A phenylalanine on a β-strand offers its aromatic ring to the binder at this site, with methionine, leucine and tyrosine side chains nearby. The target is a DUF4313 domain-containing protein from Anaerobutyricum hallii, or possibly one domain of it, and the binder is a nanobody. Every structure here is predicted, and every outcome comes from comparing computed interfaces, with nothing measured.

Target sequence: MNNKFTYTFLGNQYVLEIYKTSYINNGNLAISAVISETQESFDILTVNVDDLPYGMACLDTNNLPGIYEALMEAGLIYETGFTMKSGFNTYPVALFNVDELPELEVQN

Starting nanobody: QVQLVESGGGLVQPGGSLRLSCAASRSIDGIYLIGWYRQAPGKERESVASHFIDDYTMYADSVKGRFTISRDNAKNTVYLQMNSLKPEDTAVYYCTTIDPSRGRQSWGQGTQVTVSS

Predicted starting complex, target first:
């Protein structure tokens, strides 16, 4: 299944793979990205702002410019049209097709 | 493919109420998101209210306290109760569904709401 997308960050182009996991404190969906070629961790793409239903998550557009657009272009998220605020930042709420995403495996 | 048919739009005076309905061609039980968008002339489409699979709802700030979304799975219908209507609520209102298992979003044809003296 497709869990890959192309993302340009600080002038470098990455092919990223996304995996689902959860935030410990409230069980919210968390989306972890790894660099496809190296399997090294890239970043957590989500921000844990407030409780959301399963499958929805705030995207860290503040620290990851263009990440929302990159995920949309890859067909990995659906627009909900809503945002959440935390401090001075506003984060878009996106819907992931979590049934099509692999779980993040814990590594030794 | 889900077909969506909106109804209940019309002309209403400021302060009035309308109830929009969105009838789906098949079961909406298990559809993740059903919601209402609106588009006024010369503006981009904006989310108004959405009802999610676990009874979670979200509203645009501009309509909170005035609009209420509800879902009737037995009738495959979603409602938008619009109270205390203002001229700025004038728009075409669209019903939409998102079903991640199909990788698609469906839209209705829209229903016109006009709030004018």
């Amino acid at each position: 299944m497709n869990n890959k997308f192309t993302y340009t960050f600080l002038g470098n182009q990455y092919v990223l793979e996304i995996y689902k996991t959860s935030y410990i404190n409230n069980g919210n969906l968390a989306i972890s990205a790894v660099i496809s070629e190296t399997q090294e961790s890239f970043d957590i793409l989500t921000v844990n702002v407030d409780d959301l239903p399963y499958g929805m998550a705030c995207l860290d557009t503040n620290n990851l410019p263009g990440i929302y657009e990159a995920l949309m272009e890859a067909g990995l998220i659906y627009e909900t049209g809503f945002t959440m605020k935390s401090g001075f930042n506003t984060y878009p709420v996106a819907l992931f097709n979590v049934d099509e995403l692999p779980e993040l495996e814990v590594q030794n | 493919q889900v077909q969506l048919v909106e109804s209940g739009g019309g002309l209403v005076q400021p302060g009035g109420s309308l109830r929009l309905s969105c009838a789906a061609s098949r079961s909406i039980d298990g559809i993740y998101l059903i919601g209402w968008y609106r588009q006024a002339p010369g503006k981009e489409r904006e989310s108004v209210a959405s009802h999610f699979i676990d009874d979670y709802t979200m509203y645009a700030d501009s309509v909170k306290g005035r609009f209420t979304i509800s879902r009737d799975n037995a009738k495959n219908t979603v409602y938008l109760q619009m109270n205390s209507l203002k001229p700025e609520d004038t728009a075409v209102y669209y019903c939409t569904t998102i079903d991640p298992s199909r990788g698609r979003q469906s839209w209705g044809q829209g229903t016109q709401v006009t709030v004018s003296s």

At the start, the nanobody's S47, S50 and M58 gather around that phenylalanine, target F82. Framework residues Y37 and S47 hydrogen-bond to the backbone of target T80. In CDR1, Y32 bonds to the backbone of target P53 and Y54, while I98 and P100 in CDR3 rest on target Y78 and L95. Each design is made from, and compared with, the best so far, called the baseline.

The first design, M58L in CDR2, ranks far worse. The methionine lies against target F82, whereas the leucine version cannot be placed on the target reliably. Both side chains are hydrophobic, so the reach and flexibility of an unbranched chain may be what matters.

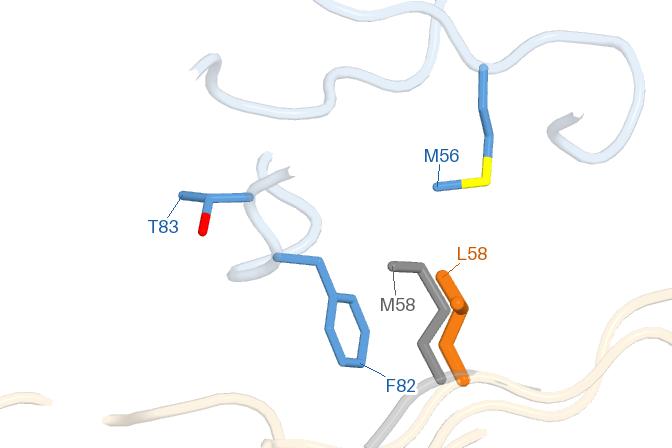
M58L is shown beside target M56, F82 and T83, with the old side chain gray, the new one orange and target residues blue. Only one of the repeated predictions is pictured each time, with dashes for its possible hydrogen bonds; only those that persist from model to model count as bonds in the text.

F52D, also in CDR2, is predicted to bind more weakly. The phenylalanine contacts target M56, and with aspartate the pose becomes uncertain. A short, charged group is probably a poor partner for a nonpolar methionine, which offers little to replace the water around the charge.

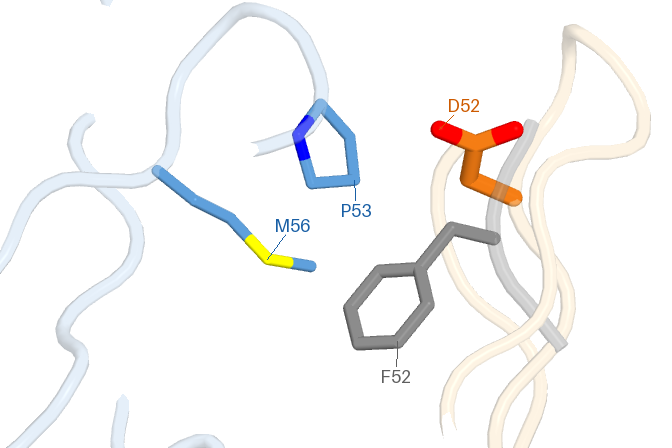
F52D is shown with target P53 and M56.

F52I ranks better and becomes the baseline. Isoleucine keeps the contact that phenylalanine makes with target M56 and adds target P53. A compact, branched hydrocarbon seems to fit this nonpolar patch more closely than a flat ring.

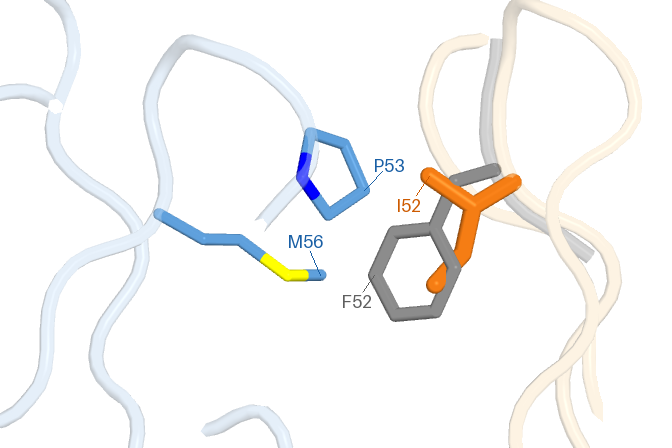
F52I is shown with target P53 and M56.

Together, L33V, M58R and I98G are expected to hurt badly. In the baseline, L33 grazes target M56, M58 lies on target M56 and F82, and I98 covers target Y78 and L95. The new design has no dependable pose. Adding charge at one hydrophobic patch and removing a side chain from another could both be costly, but their effects cannot be separated.

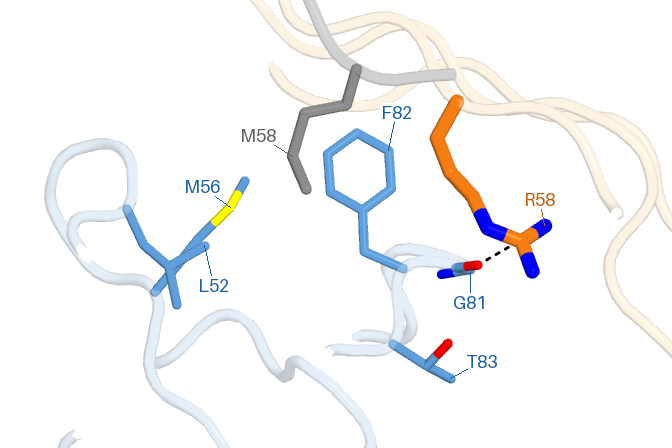
M58R appears among target L52, M56, G81, F82 and T83.

S50R in CDR2 is far inferior by the score. The small serine sits directly against target F82, and arginine leaves the complex without a trustworthy arrangement. There is probably too little room beside the ring for a long, charged side chain.

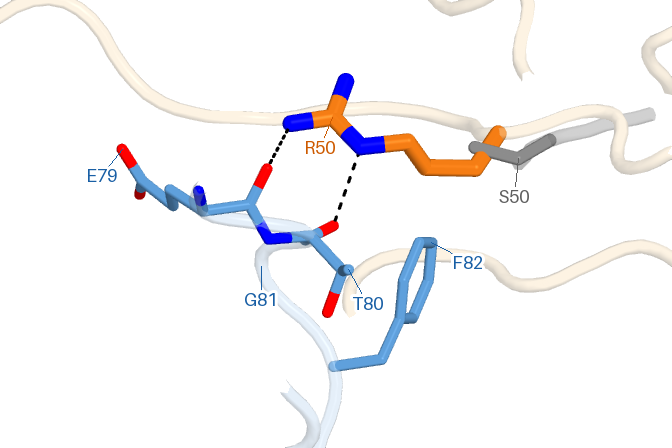
S50R is drawn with target E79, T80, G81 and F82.

With Q105R in CDR3, the nanobody is predicted to bind more tightly, and the replacement is kept. Glutamine only brushes target Y78, while the longer arginine hydrogen-bonds to the backbone of target E79. The pose also shifts: binder Y32 leaves target Y54 for Y78 and N97, and binder Y37 loses a bond to the E79 backbone. The gain may reflect both the new bond and this rearrangement.

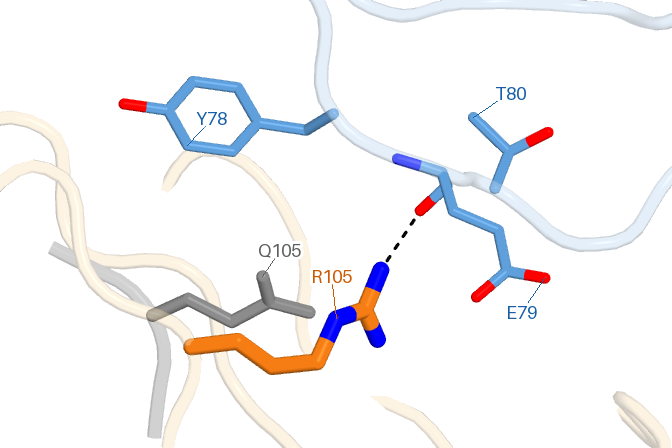
Q105R is shown next to target Y78, E79 and T80.

I52W ranks far worse. In the shifted baseline, isoleucine nestles among target M56, T80, F82 and L95. Tryptophan meets only target P53 and M56, and binder Y32 loses its hold on target Y78 and N97, although I98 gains target L95. The earlier results and this one suggest that position 52 suits a hydrophobic group of moderate size.

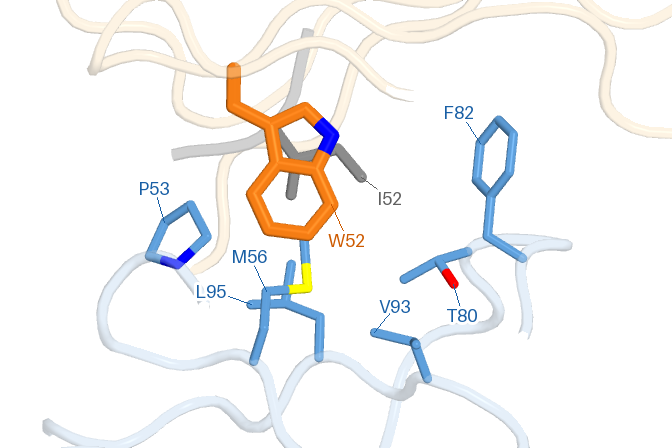
I52W appears with target P53, M56, T80, F82, V93 and L95.

Predicted binding is much weaker with R105Y. Tyrosine leans on target Y78 but gives up arginine's bond to the E79 backbone, and the pose moves, returning binder Y32 to target Y54. An aromatic contact apparently cannot stand in for a long, flexible hydrogen-bond donor here.

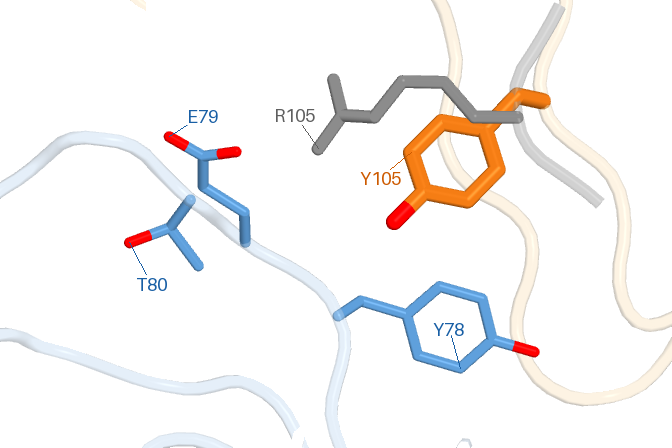
R105Y is shown next to target Y78, E79 and T80.

The design combining D55G, P100L and G103K is superior by the score, and all three replacements carry forward. Binder position 55 makes no lasting contact before or after. Proline 100 has none in the baseline either, but leucine lies against target Y78, L95 and N97, and its backbone hydrogen-bonds to N97. Where glycine 103 merely skims target Y78, lysine forms a salt bridge with E100 on a target helix.

The pose adjusts too, with binder Y32 trading target Y78 and N97 for the Y54 backbone, and binder Y37 bonding to target E79. The two CDR3 replacements are plausible sources of the gain, though this design isolates neither.

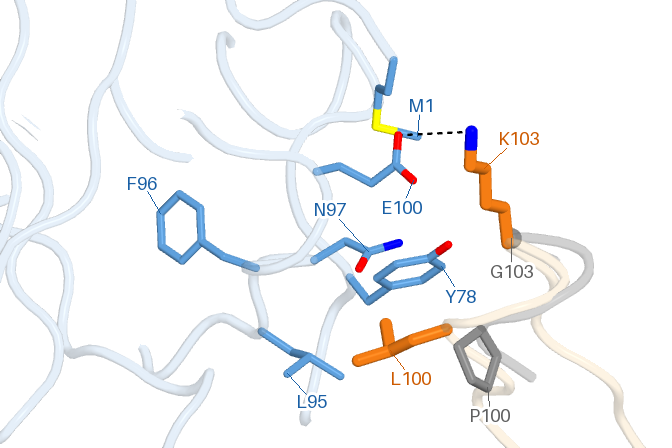
P100L and G103K are drawn with target residues including Y78, L95, N97 and E100.

K103M is expected to hurt greatly. Methionine is nearly as long as lysine but uncharged, and both the packing and the salt bridge with target E100 disappear. A backbone hydrogen bond to target Y78 forms instead, while binder Y37 loses its bond to target E79. This points to a real contribution from the positive charge.

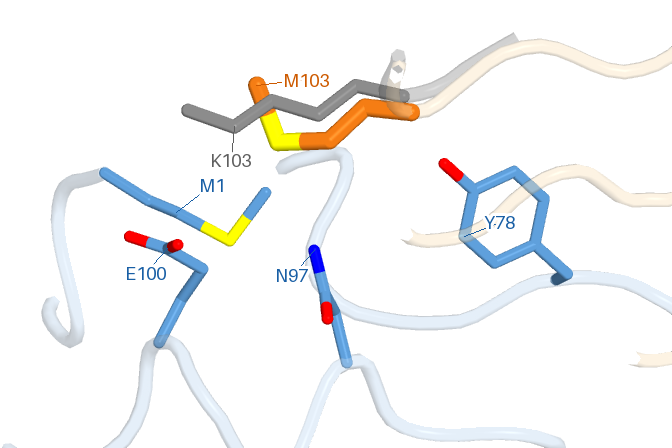
K103M appears with target M1, Y78, N97 and E100.

Y59E, I98W and R105H together rank far worse. Binder position 59 stays at the fringe of target F82. Tryptophan 98 keeps target Y78 but exchanges L95 for M72 and E79, and histidine 105 still finds a hydrogen bond to target E79. The pose shifts, and binder Y37 loses its bond to the target T80 backbone. The bulky tryptophan may push the nanobody out of register, but no single replacement can be blamed.

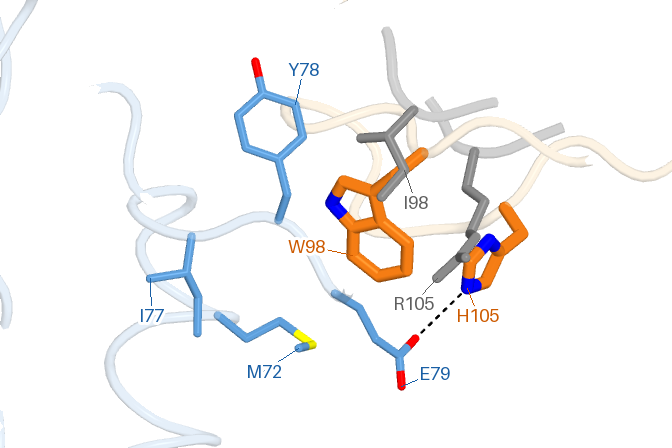
I98W and R105H are shown near target M72, I77, Y78 and E79, with the old binder laid onto the new pose.

A design with S50D, D54G and Y59W is inferior by the score. Aspartate 50 touches target F82 as serine does, glycine 54 drops a faint contact with target P53, and tryptophan 59 remains marginal to F82. Binder Y37 also loses its bond to target E79. A carboxylate against a nonpolar ring may be unfavorable, although the other replacements could contribute.

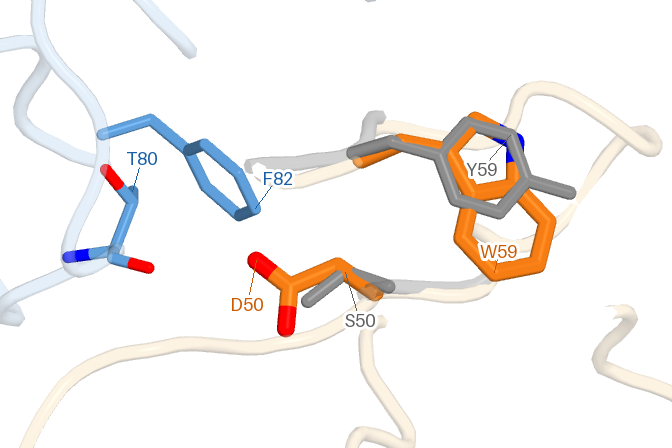
S50D and Y59W are drawn beside target T80 and F82.

The combination of I52P, M58Q and R105E is predicted to bind much more weakly. In the baseline, I52 and M58 between them cover target P53, M56 and F82, and R105 bonds to the target E79 backbone. No reliable pose emerges afterward. Each replacement is suspect: proline constrains the backbone, glutamine is polar, and glutamate reverses the charge and lacks arginine's donor groups.

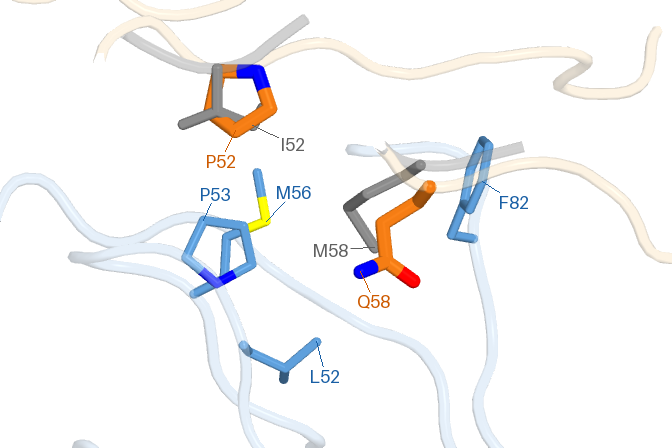
M58Q and I52P appear with target L52, P53, M56 and F82.

D29A, I34V and Y59F are jointly expected to help, and they enter the baseline. The CDR1 positions 29 and 34 have no persistent contact with the target in either form, and phenylalanine 59 hardly reaches target F82, just like tyrosine. The contacts do not explain this gain.

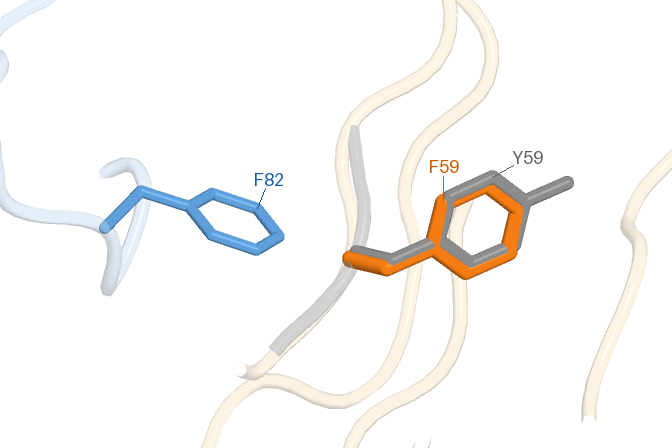
Y59F is shown with target F82.

Y56W in CDR2 ranks better and is retained. Tyrosine touches only target P53, whereas tryptophan spreads across D51, L52 and P53 of the same target loop. Binder M58 also gains contact with P53. The broader ring probably helps by covering more of the loop's surface.

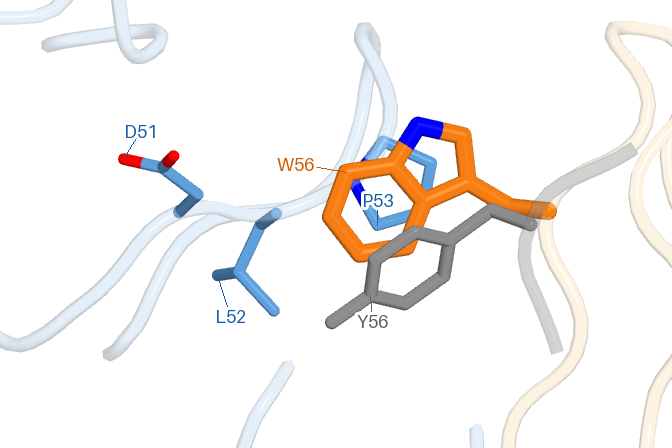
Y56W is drawn with target D51, L52 and P53.

I98P is far inferior by the score. Isoleucine sits firmly on target Y78 and L95, which proline scarcely reaches. The losses spread: binder Y37 no longer bonds to the target T80 backbone, M58 leaves target P53, and K103 stops packing against target E100. Proline likely both removes hydrophobic bulk and distorts the base of CDR3.

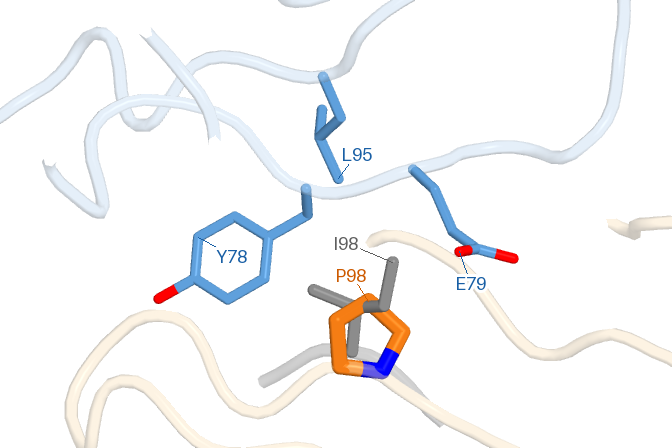
I98P appears beside target Y78, E79 and L95.

The best design overall is therefore the one that adds Y56W, and it ranks far better than the start. It carries D29A, I34V, F52I, D55G, Y56W, Y59F, P100L, G103K and Q105R, and its interface is predicted with confidence.

Final nanobody: QVQLVESGGGLVQPGGSLRLSCAASRSIAGIYLVGWYRQAPGKERESVASHIIDGWTMFADSVKGRFTISRDNAKNTVYLQMNSLKPEDTAVYYCTTIDLSRKRRSWGQGTQVTVSS

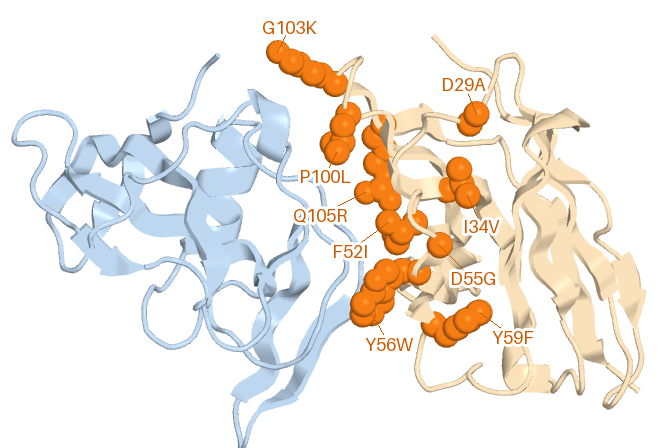
The whole final complex is shown with the target pale blue, the binder pale orange and the side chains that differ from the start as orange spheres.

Against this target, the predictions favor closely fitted hydrophobic side chains on two patches. For target P53, M56 and F82, that means a medium aliphatic I52, a flexible M58 and a small S50 on the binder, with a broad W56 ring over the adjoining loop. For target Y78 and L95, it means the aliphatic I98 and L100.

The favored polar contacts run from binder Y32, Y37 and S47 to the target backbone, from a long donor, R105, to the backbone of target E79, and from a positive K103 to target E100. The predictions argue against charge in the hydrophobic patches, leucine at binder position 58, tryptophan at 52, proline at 98, and trading the basic side chains at 103 and 105 for nonpolar or aromatic ones.